Editing a minibinder against a bacterial peroxiredoxin

Target, a bacterial thioredoxin-dependent peroxiredoxin: MDQPGPAIGEMAPDFSLPDEQGNPLRLSELRGRPVILYFYPRDDTSGCTAQACGFRDRYPEIEARDARVLGVSPDGQASHLKFKTKHDLPFTLLVDADHQVAEAYGAWGEKSMYGRRYEGVIRSHFVIDASGRIVDAQRKVSPANSVAGAIAALEAQR

Starting binder, 80 residues: ESEQERRARRYYRAVRREVRDDPELLRLARQAYRRFLRGEAPDEDLYQYLDSLLRELNRREARRGGGEGRRRRRQELRRQ

In silico complex, binder last:
């Protein structure tokens, strides 16, 4: 087991990653607005599409709280842009090519397929308040439970 | 055949080409793809597993001293 990731009440680990347009985004520069930060394995796959579209379909609830949504995967800029465009995603996708940010959040770790162990992205989300503190953290979460849980945690904030 | 199945097949074929000279990794790739076709795993699990085979191939080639261009290419397959 690698890093366990940050806990509720801790400051979210800072990072800078390029978005789907190639522009750097630094998490600490988003202070003043809540953030739903989520990690997913791969653009335009069944579970990852369900999660992204779930956030899209409930995006008015997120906007009502002046919050940002940031989706993170190892996929490249071109893949992210295609995924965002194909599904009309209204939020930012970030390129974590070396999975280092996923590691810092405990969203990279051991998985098993057919008895063989391997490493990969562990579907996770973190809800971060306007001051940069984690108020919800879910690892190994299903697409549907992530969308519902992240929005509920966001709405529980003032 | 769905779009998701077409995309998975395309990636599987690319990975199969990369591992074709390593019989163990080739067998593992084929087994994983067959299980995906049977509905025994979602496409994202297949993708991540295949990625792990490319990482293992890279480690094996690094121990033999070479293959930097191939390692870069394999990493870029993931990002496409």
């Amino acid at each position: 087991m690698d890093q366990p990731g940050p806990a509720i009440g801790e400051m979210a680990p800072d990072f800078s990653l390029p978005d789907e347009q190639g522009n750097p985004l630094r998490l600490s520069e988003l202070r003043g607005r809540p953030v739903i930060l989520y990690f997913y394995p791969r653009d335009d796959t069944s579970g990852c599409t369900a999660q992204a579209c779930g956030f899209r379909d409930r995006y008015p609830e997120i906007e009502a709280r002046d919050a940002r949504v940031l989706g993170v995967s190892p996929d490249g800029q071109a893949s992210h842009l295609k995924f965002k465009t194909k599904h009309d995603l209204p939020f930012t996708l970030l390129v974590d090519a070396d999975h280092q940010v996923a590691e810092a959040y405990g969203a990279w770790g051991e998985k098993s397929m057919y008895g063989r162990r391997y490493e990969g992205v562990i579907r996770s989300h973190f809800v971060i308040d306007a001051s940069g503190r984690i108020v919800d953290a879910q690892r190994k979460v299903s697409p549907a439970n992530s969308v519902a849980g992240a929005i509920a945690a966001l709405e529980a904030q003032r | 055949e769905s779009e998701q199945e077409r995309r998975a097949r395309r990636y599987y074929r690319a990975v199969r080409r990369e591992v074709r000279d390593d019989p163990e990794l080739l067998r593992l790739a084929r087994q994983a793809y067959r299980r995906f076709l049977r509905g025994e795993a979602p496409d994202e699990d297949l993708y991540q597993y295949l990625d792990s085979l490319l990482r293992e191939l890279n480690r094996r080639e690094a121990r033999r001293g070479g293959g930097e261009g191939r390692r870069r290419r394999r990493q870029e397959l993931r990002r496409q």

The site centred on the target's loop from P41 to T45 and the helix beginning at S46, with a neighbouring strand-and-loop surface from W108 to V121. The binder's third helix lay across both, its second met target M113, Y114 and R116, and its first and fourth touched the edges. Each reported effect was computed from a predicted structure, and neither was measured. Every variant was compared with the parent sequence, the best design up to that point.

1. The edit was Q to E at position 31, in helix 2, where glutamine had no steady target contact. It was expected to leave binding as it was. E31 only grazed target R116, probably too lightly for the opposite charges to matter, and was not kept.

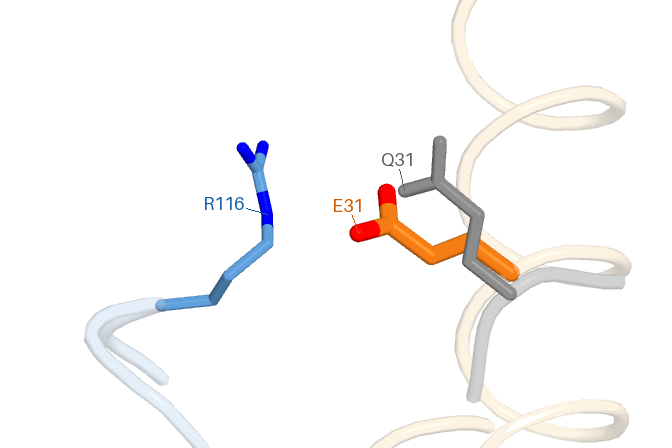
Q to E at position 31 beside target R116, with the old side chain gray, the new one orange and target residues blue. Throughout, dashed lines are the polar contacts of just the one model drawn; the discussion ignores those that don't recur across predictions.

2. D to Y at position 51, in helix 3, replaced an aspartate salt-bridged to target R42. Predicted affinity held. Y51 made no lasting contact, suggesting that the bridge was dispensable. The parent sequence stayed.

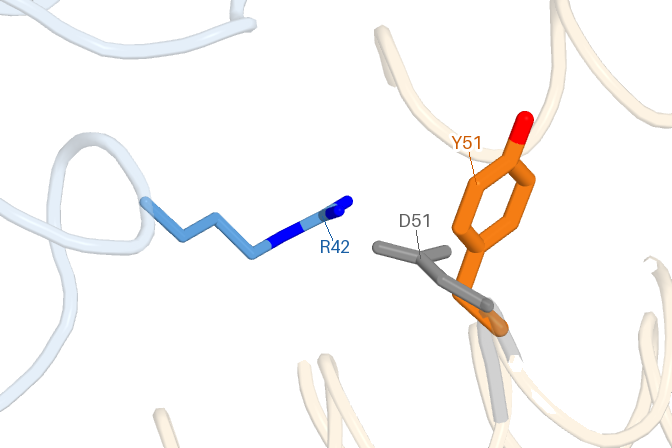
D to Y at position 51, with target R42.

3. This variant combined E to R at position 3, L to V at 28, R to P at 35 and L to T at 77. E3 had formed a salt bridge with target K86, while L28, R35 and L77 had touched target R116, Y114 and, faintly, R42. The modelled complex seemed more loosely bound, and the set was dropped. Only P35 kept its contact, and binder Q48 lost target V121. Charge reversal or proline in a helix might have been responsible, but neither was isolated.

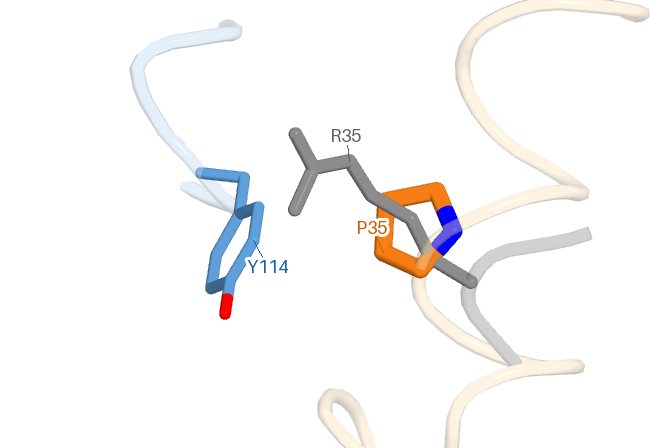
R to P at position 35, with target Y114.

4. The edits were Y to M at position 12, R to A at 35, Y to F at 49 and Q to R at 80. Y12 had no steady contact, R35 lay against target Y114, Y49 against target M113, R116 and Y118, and Q80 skimmed target S79. The predicted result was parity with the parent sequence, which stayed. A35 and F49 preserved their contacts, so the long arginine and the tyrosine hydroxyl appeared unnecessary.

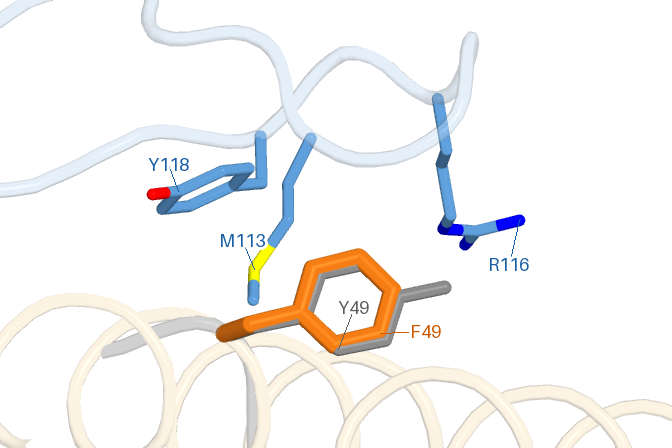
Y to F at position 49, with target M113, R116 and Y118.

5. R to Y at position 79, in helix 4, replaced an arginine resting on target G76. The computed verdict was neutral for binding. The ring merely brushed target D75, G76 and S79, apparently finding no pocket, and was not adopted.

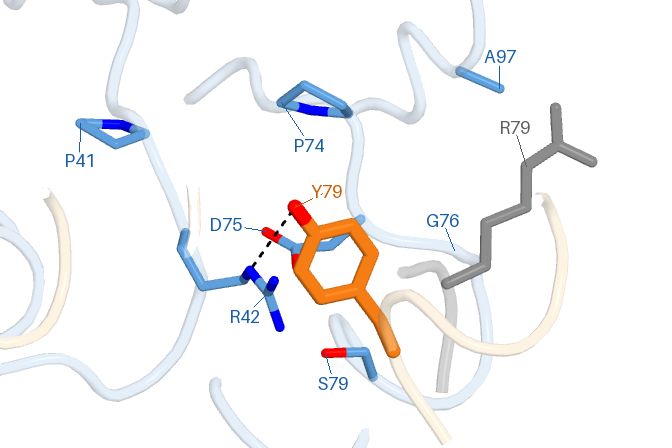
R to Y at position 79, with target residues including D75, G76 and S79.

6. L to Y at position 28, in helix 2, replaced a leucine lying against target R116. It did essentially nothing to predicted binding. Y28 met the same arginine, so the ring seemed to add little, and leucine stayed.

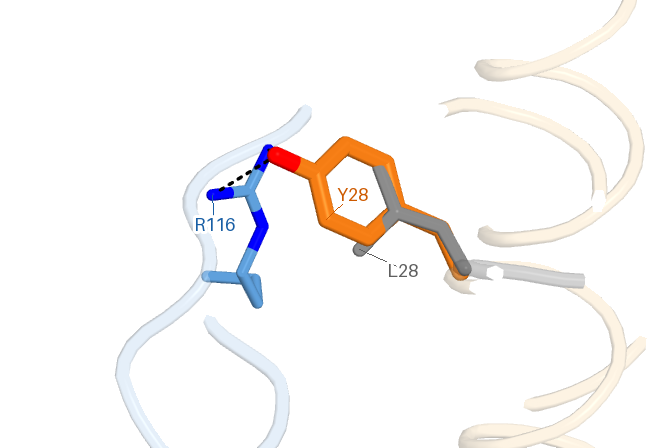
L to Y at position 28, with target R116.

7. R to M at position 78, in helix 4, replaced an arginine close to the like charge of target R42. It was expected to improve binding, and this variant became the parent sequence. The M78 backbone hydrogen-bonded to R42, and binder R79 and Q80 gained contacts with target A97 and S79. Removing the repulsion probably let this end of the binder settle against the target.

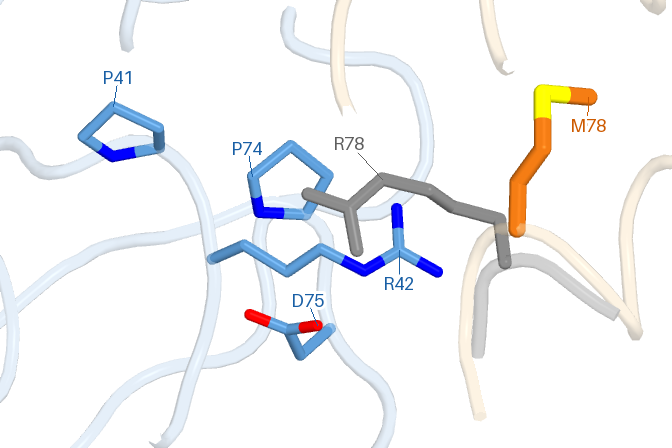
R to M at position 78, with target P41, R42, P74 and D75.

8. The edit was R to Q at position 79. Arginine now had a backbone hydrogen bond with target G76, contact with target A97 and a salt bridge to target D98. Predicted affinity held, and the parent sequence stayed. Q79 lost the bridge but kept the backbone bond and fitted against target D75, G76 and A97, which may have compensated.

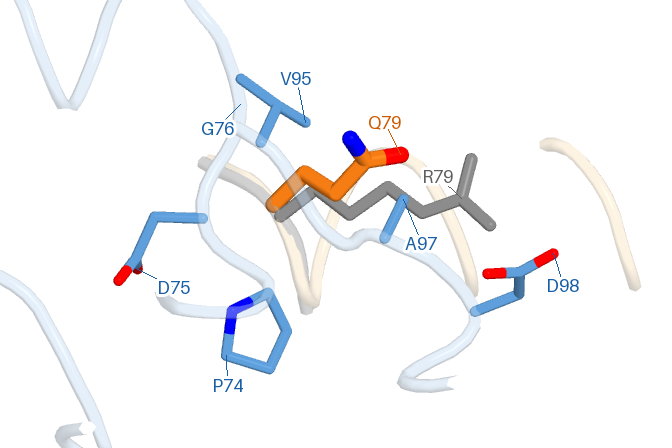
R to Q at position 79, with target residues including G76, A97 and D98.

9. This variant carried E to Q at position 3, D to E at 43, Y to Q at 47 and L to M at 77. E3 had paired with target K86, D43 had hydrogen-bonded to target S46, Y47 had covered target R42 and T45, and L77 had grazed R42. The modelled complex seemed far more loosely bound, and the set was discarded. The K86 bridge, both bonds from position 43 to S46 and the binder's M78 backbone bond disappeared. Q47 hydrogen-bonded to R42 but left T45. A poorer fit around target T45 and S46 was a plausible cause, though the edits were not separated.

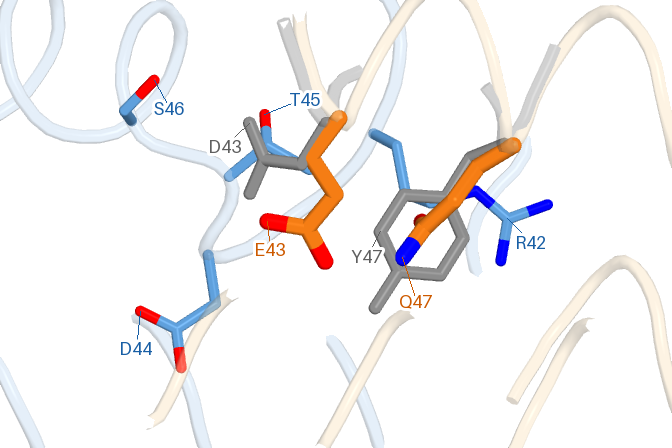
D to E at position 43 and Y to Q at 47, with target R42, D44, T45 and S46.

10. The edits were Y to F at position 12, D to S at 51, E to D at 61 and R to Q at 79. Y12 and E61 had no steady target contacts, while D51 and R79 formed salt bridges to target R42 and D98. The predicted result was a gain over the parent sequence, and all four were carried forward. Both bridges went, but binder E44 gained packing and a backbone hydrogen bond at target C48, and binder Q48 reached target K111. Helix 3 may have seated better. Glutamine at 79 had been neutral alone, and no single edit could be credited.

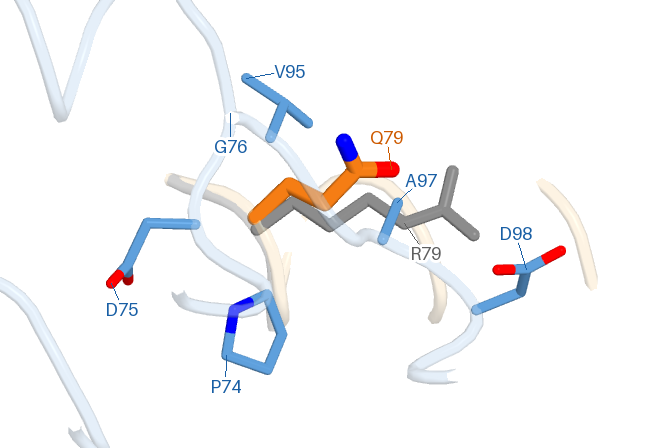
R to Q at position 79, with target residues including G76, A97 and D98.

11. This variant combined R to M at position 27, L to F at 28, R to F at 35 and R to K at 55. R27 and L28 had sat by target R116, R35 against target Y114 and R55 against target W108. The computed verdict was destabilizing for binding, so none was kept. Both phenylalanines maintained contact, but K55 traded W108 for a hydrogen bond to target H99. Arginine's flat charged group suits a tryptophan ring, so that loss may have contributed, as may binder E44's lost bond to target C48.

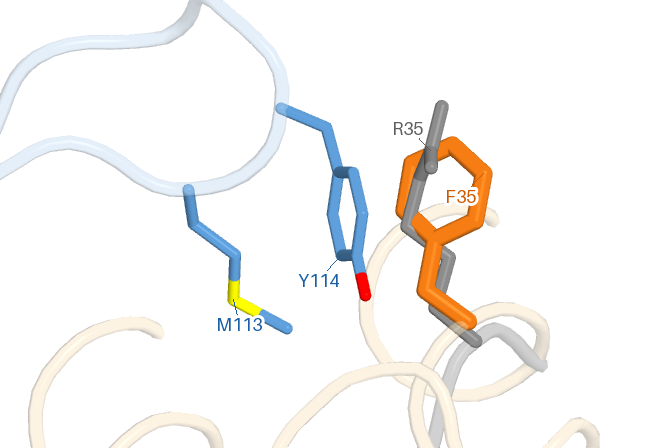
R to F at position 35, with target M113 and Y114.

12. L to W at position 28 put a larger side chain where leucine met target R116. The predicted effect on binding was essentially nil. W28 still leaned on R116, again suggesting no reward for bulk, and was not retained.

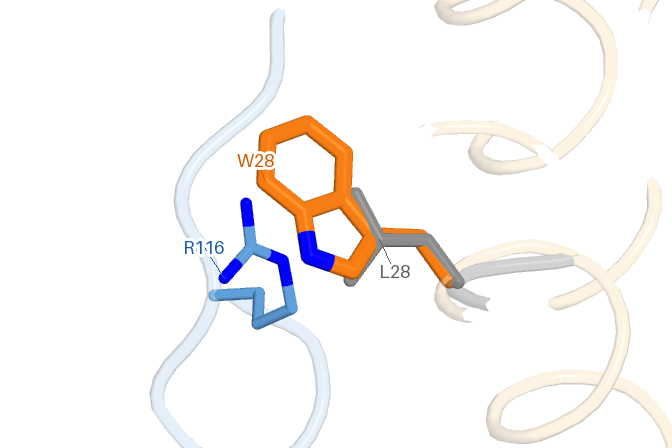
L to W at position 28, with target R116.

13. L to P at position 28 replaced the same leucine beside target R116. It was expected to leave binding unchanged. P28 kept the contact, although binder Q48 lost target Y118. The position appeared permissive even to proline, which often strains helices. Leucine stayed.

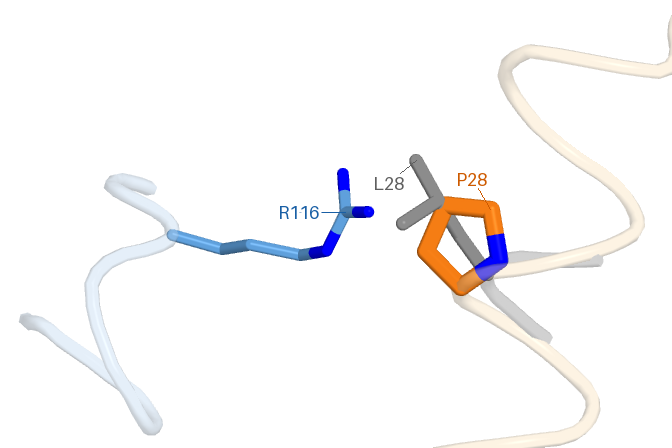
L to P at position 28, with target R116.

14. The edits were Q to E at position 31, R to L at 35, P to K at 42 and Q to N at 48. Q31 now hydrogen-bonded to target R116, R35 touched target Y114 and P42 skimmed target S46. Q48 nestled among target P41, K111, Y118, G120 and V121, bonding to the V121 backbone. Predicted affinity decreased, and the parent sequence stayed. E31 formed a salt bridge with R116, but N48 retained only Y118. Asparagine, one carbon shorter, probably could not reach far enough, although it was not tried alone.

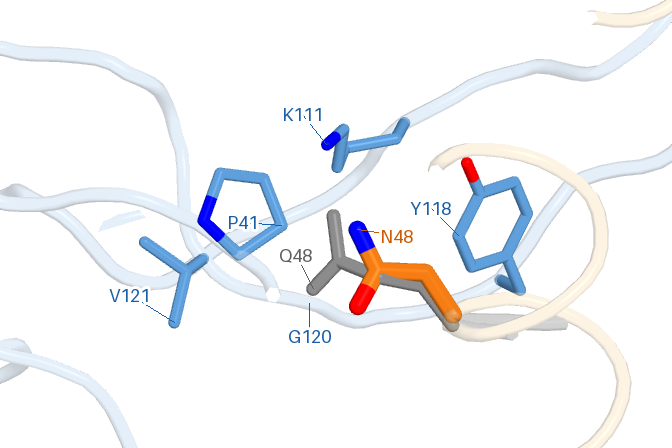
Q to N at position 48, with target P41, K111, Y118, G120 and V121.

15. This variant carried E to D at position 44, Y to T at 47, L to V at 77 and M to F at 78. E44 had hydrogen-bonded to target T45, G47 and C48 and paired with target R123. Y47 had covered target R42 and T45, L77 had grazed R42, and the M78 backbone had bonded to it. The modelled complex seemed much more loosely bound, and the set was dropped. D44 and F78 kept those polar contacts, but packing was lost from position 44 to C48, from 47 to T45, and from binder Q48 to target V121. The shorter side chains may have preserved bonds at the expense of fit.

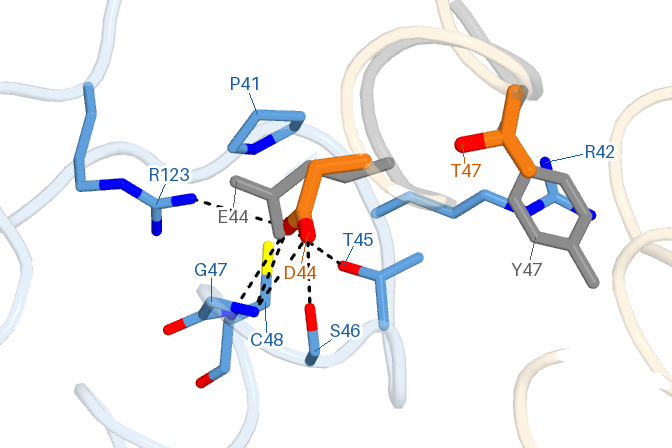
E to D at position 44 and Y to T at 47, with target residues including R42, T45, C48 and R123.

16. E to K at position 40, in the loop before helix 3, replaced a glutamate that lay against target Y114 and bonded to it through its backbone. The predicted result was parity with the parent sequence, which stayed. K40 only brushed Y114, suggesting that this contact contributed little.

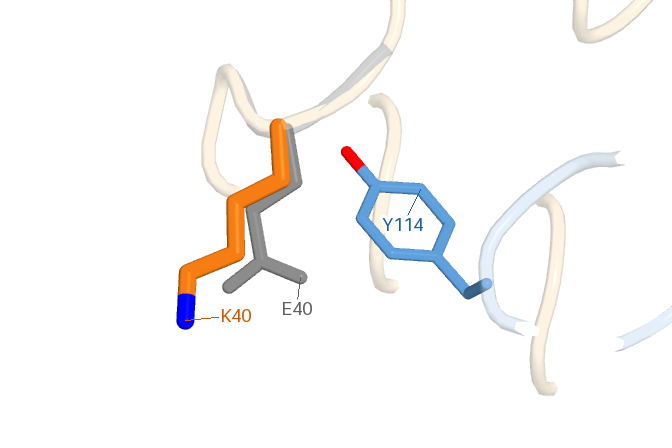
E to K at position 40, with target Y114.

17. The edits were P to Q at position 42, L to F at 77, M to Q at 78 and Q to R at 79. P42 and L77 had lightly touched target S46 and R42, M78 had its backbone bond to R42, and Q79 had rested on target G76 and A97. The computed verdict was strongly destabilizing for binding, and none was kept. Q42 gained a hydrogen bond to S46, but F77 and Q78 had no steady contact, and R79 kept only a backbone bond with G76. Helix 4 may have lost its seating, though the cause was not isolated.

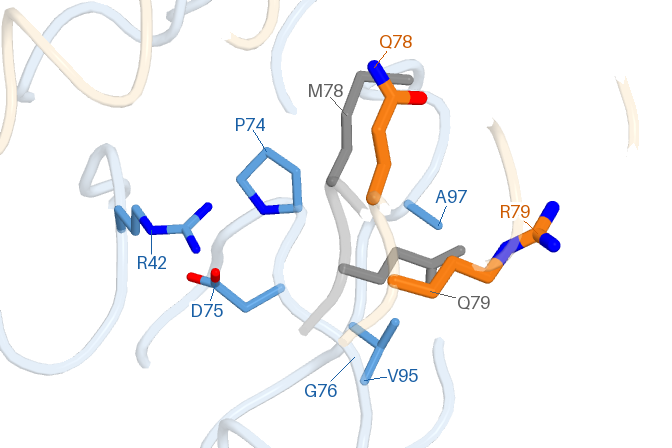
Q to R at position 79 and M to Q at 78, with target residues including R42, G76 and A97.

18. This variant combined Y to F at position 11, Q to N at 31, R to K at 35 and E to K at 40. Y11 had leaned on target R42, Q31 had bonded to target R116, and R35 and E40 had met target Y114. Predicted binding was essentially unaffected, and the parent sequence stayed. F11 touched R42 only faintly and N31 lost R116, while both lysines met Y114. These peripheral contacts appeared forgiving.

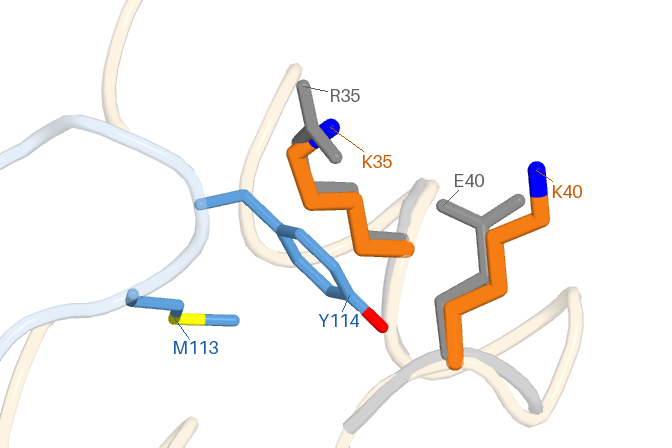
R to K at position 35 and E to K at 40, with target M113 and Y114.

The best design was variant 10, with F12, S51, D61, M78 and Q79 as its changes from the start. It was predicted to bind far better than the starting binder, with a confidently modelled interface.

Final binder: ESEQERRARRYFRAVRREVRDDPELLRLARQAYRRFLRGEAPDEDLYQYLSSLLRELNRRDARRGGGEGRRRRRQELMQQ

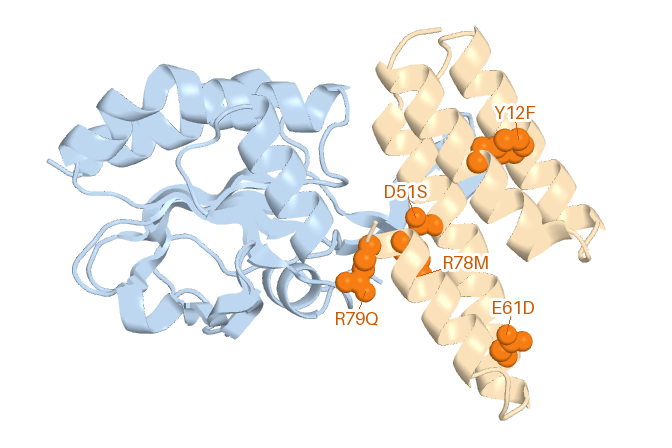
The final complex, with the target pale blue, the binder pale orange and side chains that differ from the start as orange spheres.

The predictions favored a binder anchored by helix 3: aspartate at 43 bonding to target S46, glutamate at 44 reaching the backbone of target G47 and C48 and the charge of R123, tyrosine at 47 covering target R42 and T45, and glutamine at 48 reaching target V121. Variants that altered these residues all fared worse, though always with other edits present. An aromatic ring at 49 and arginine at 55 accompanied the best design's contacts with target Y118 and W108.

The clearest single preference was for methionine over arginine at 78, keeping positive charge away from target R42. Leucine at 77 looked prudent to retain, since every variant replacing it did worse, although its faint contact did not explain why. Positions 28, 31, 35 and 40 tolerated several side chains, and the salt bridges from 51 and 79 were dispensable. The predictions thus favored preserving side-chain reach and packing in helix 3, and gave little reason to add bulk or charge pairs at the rim.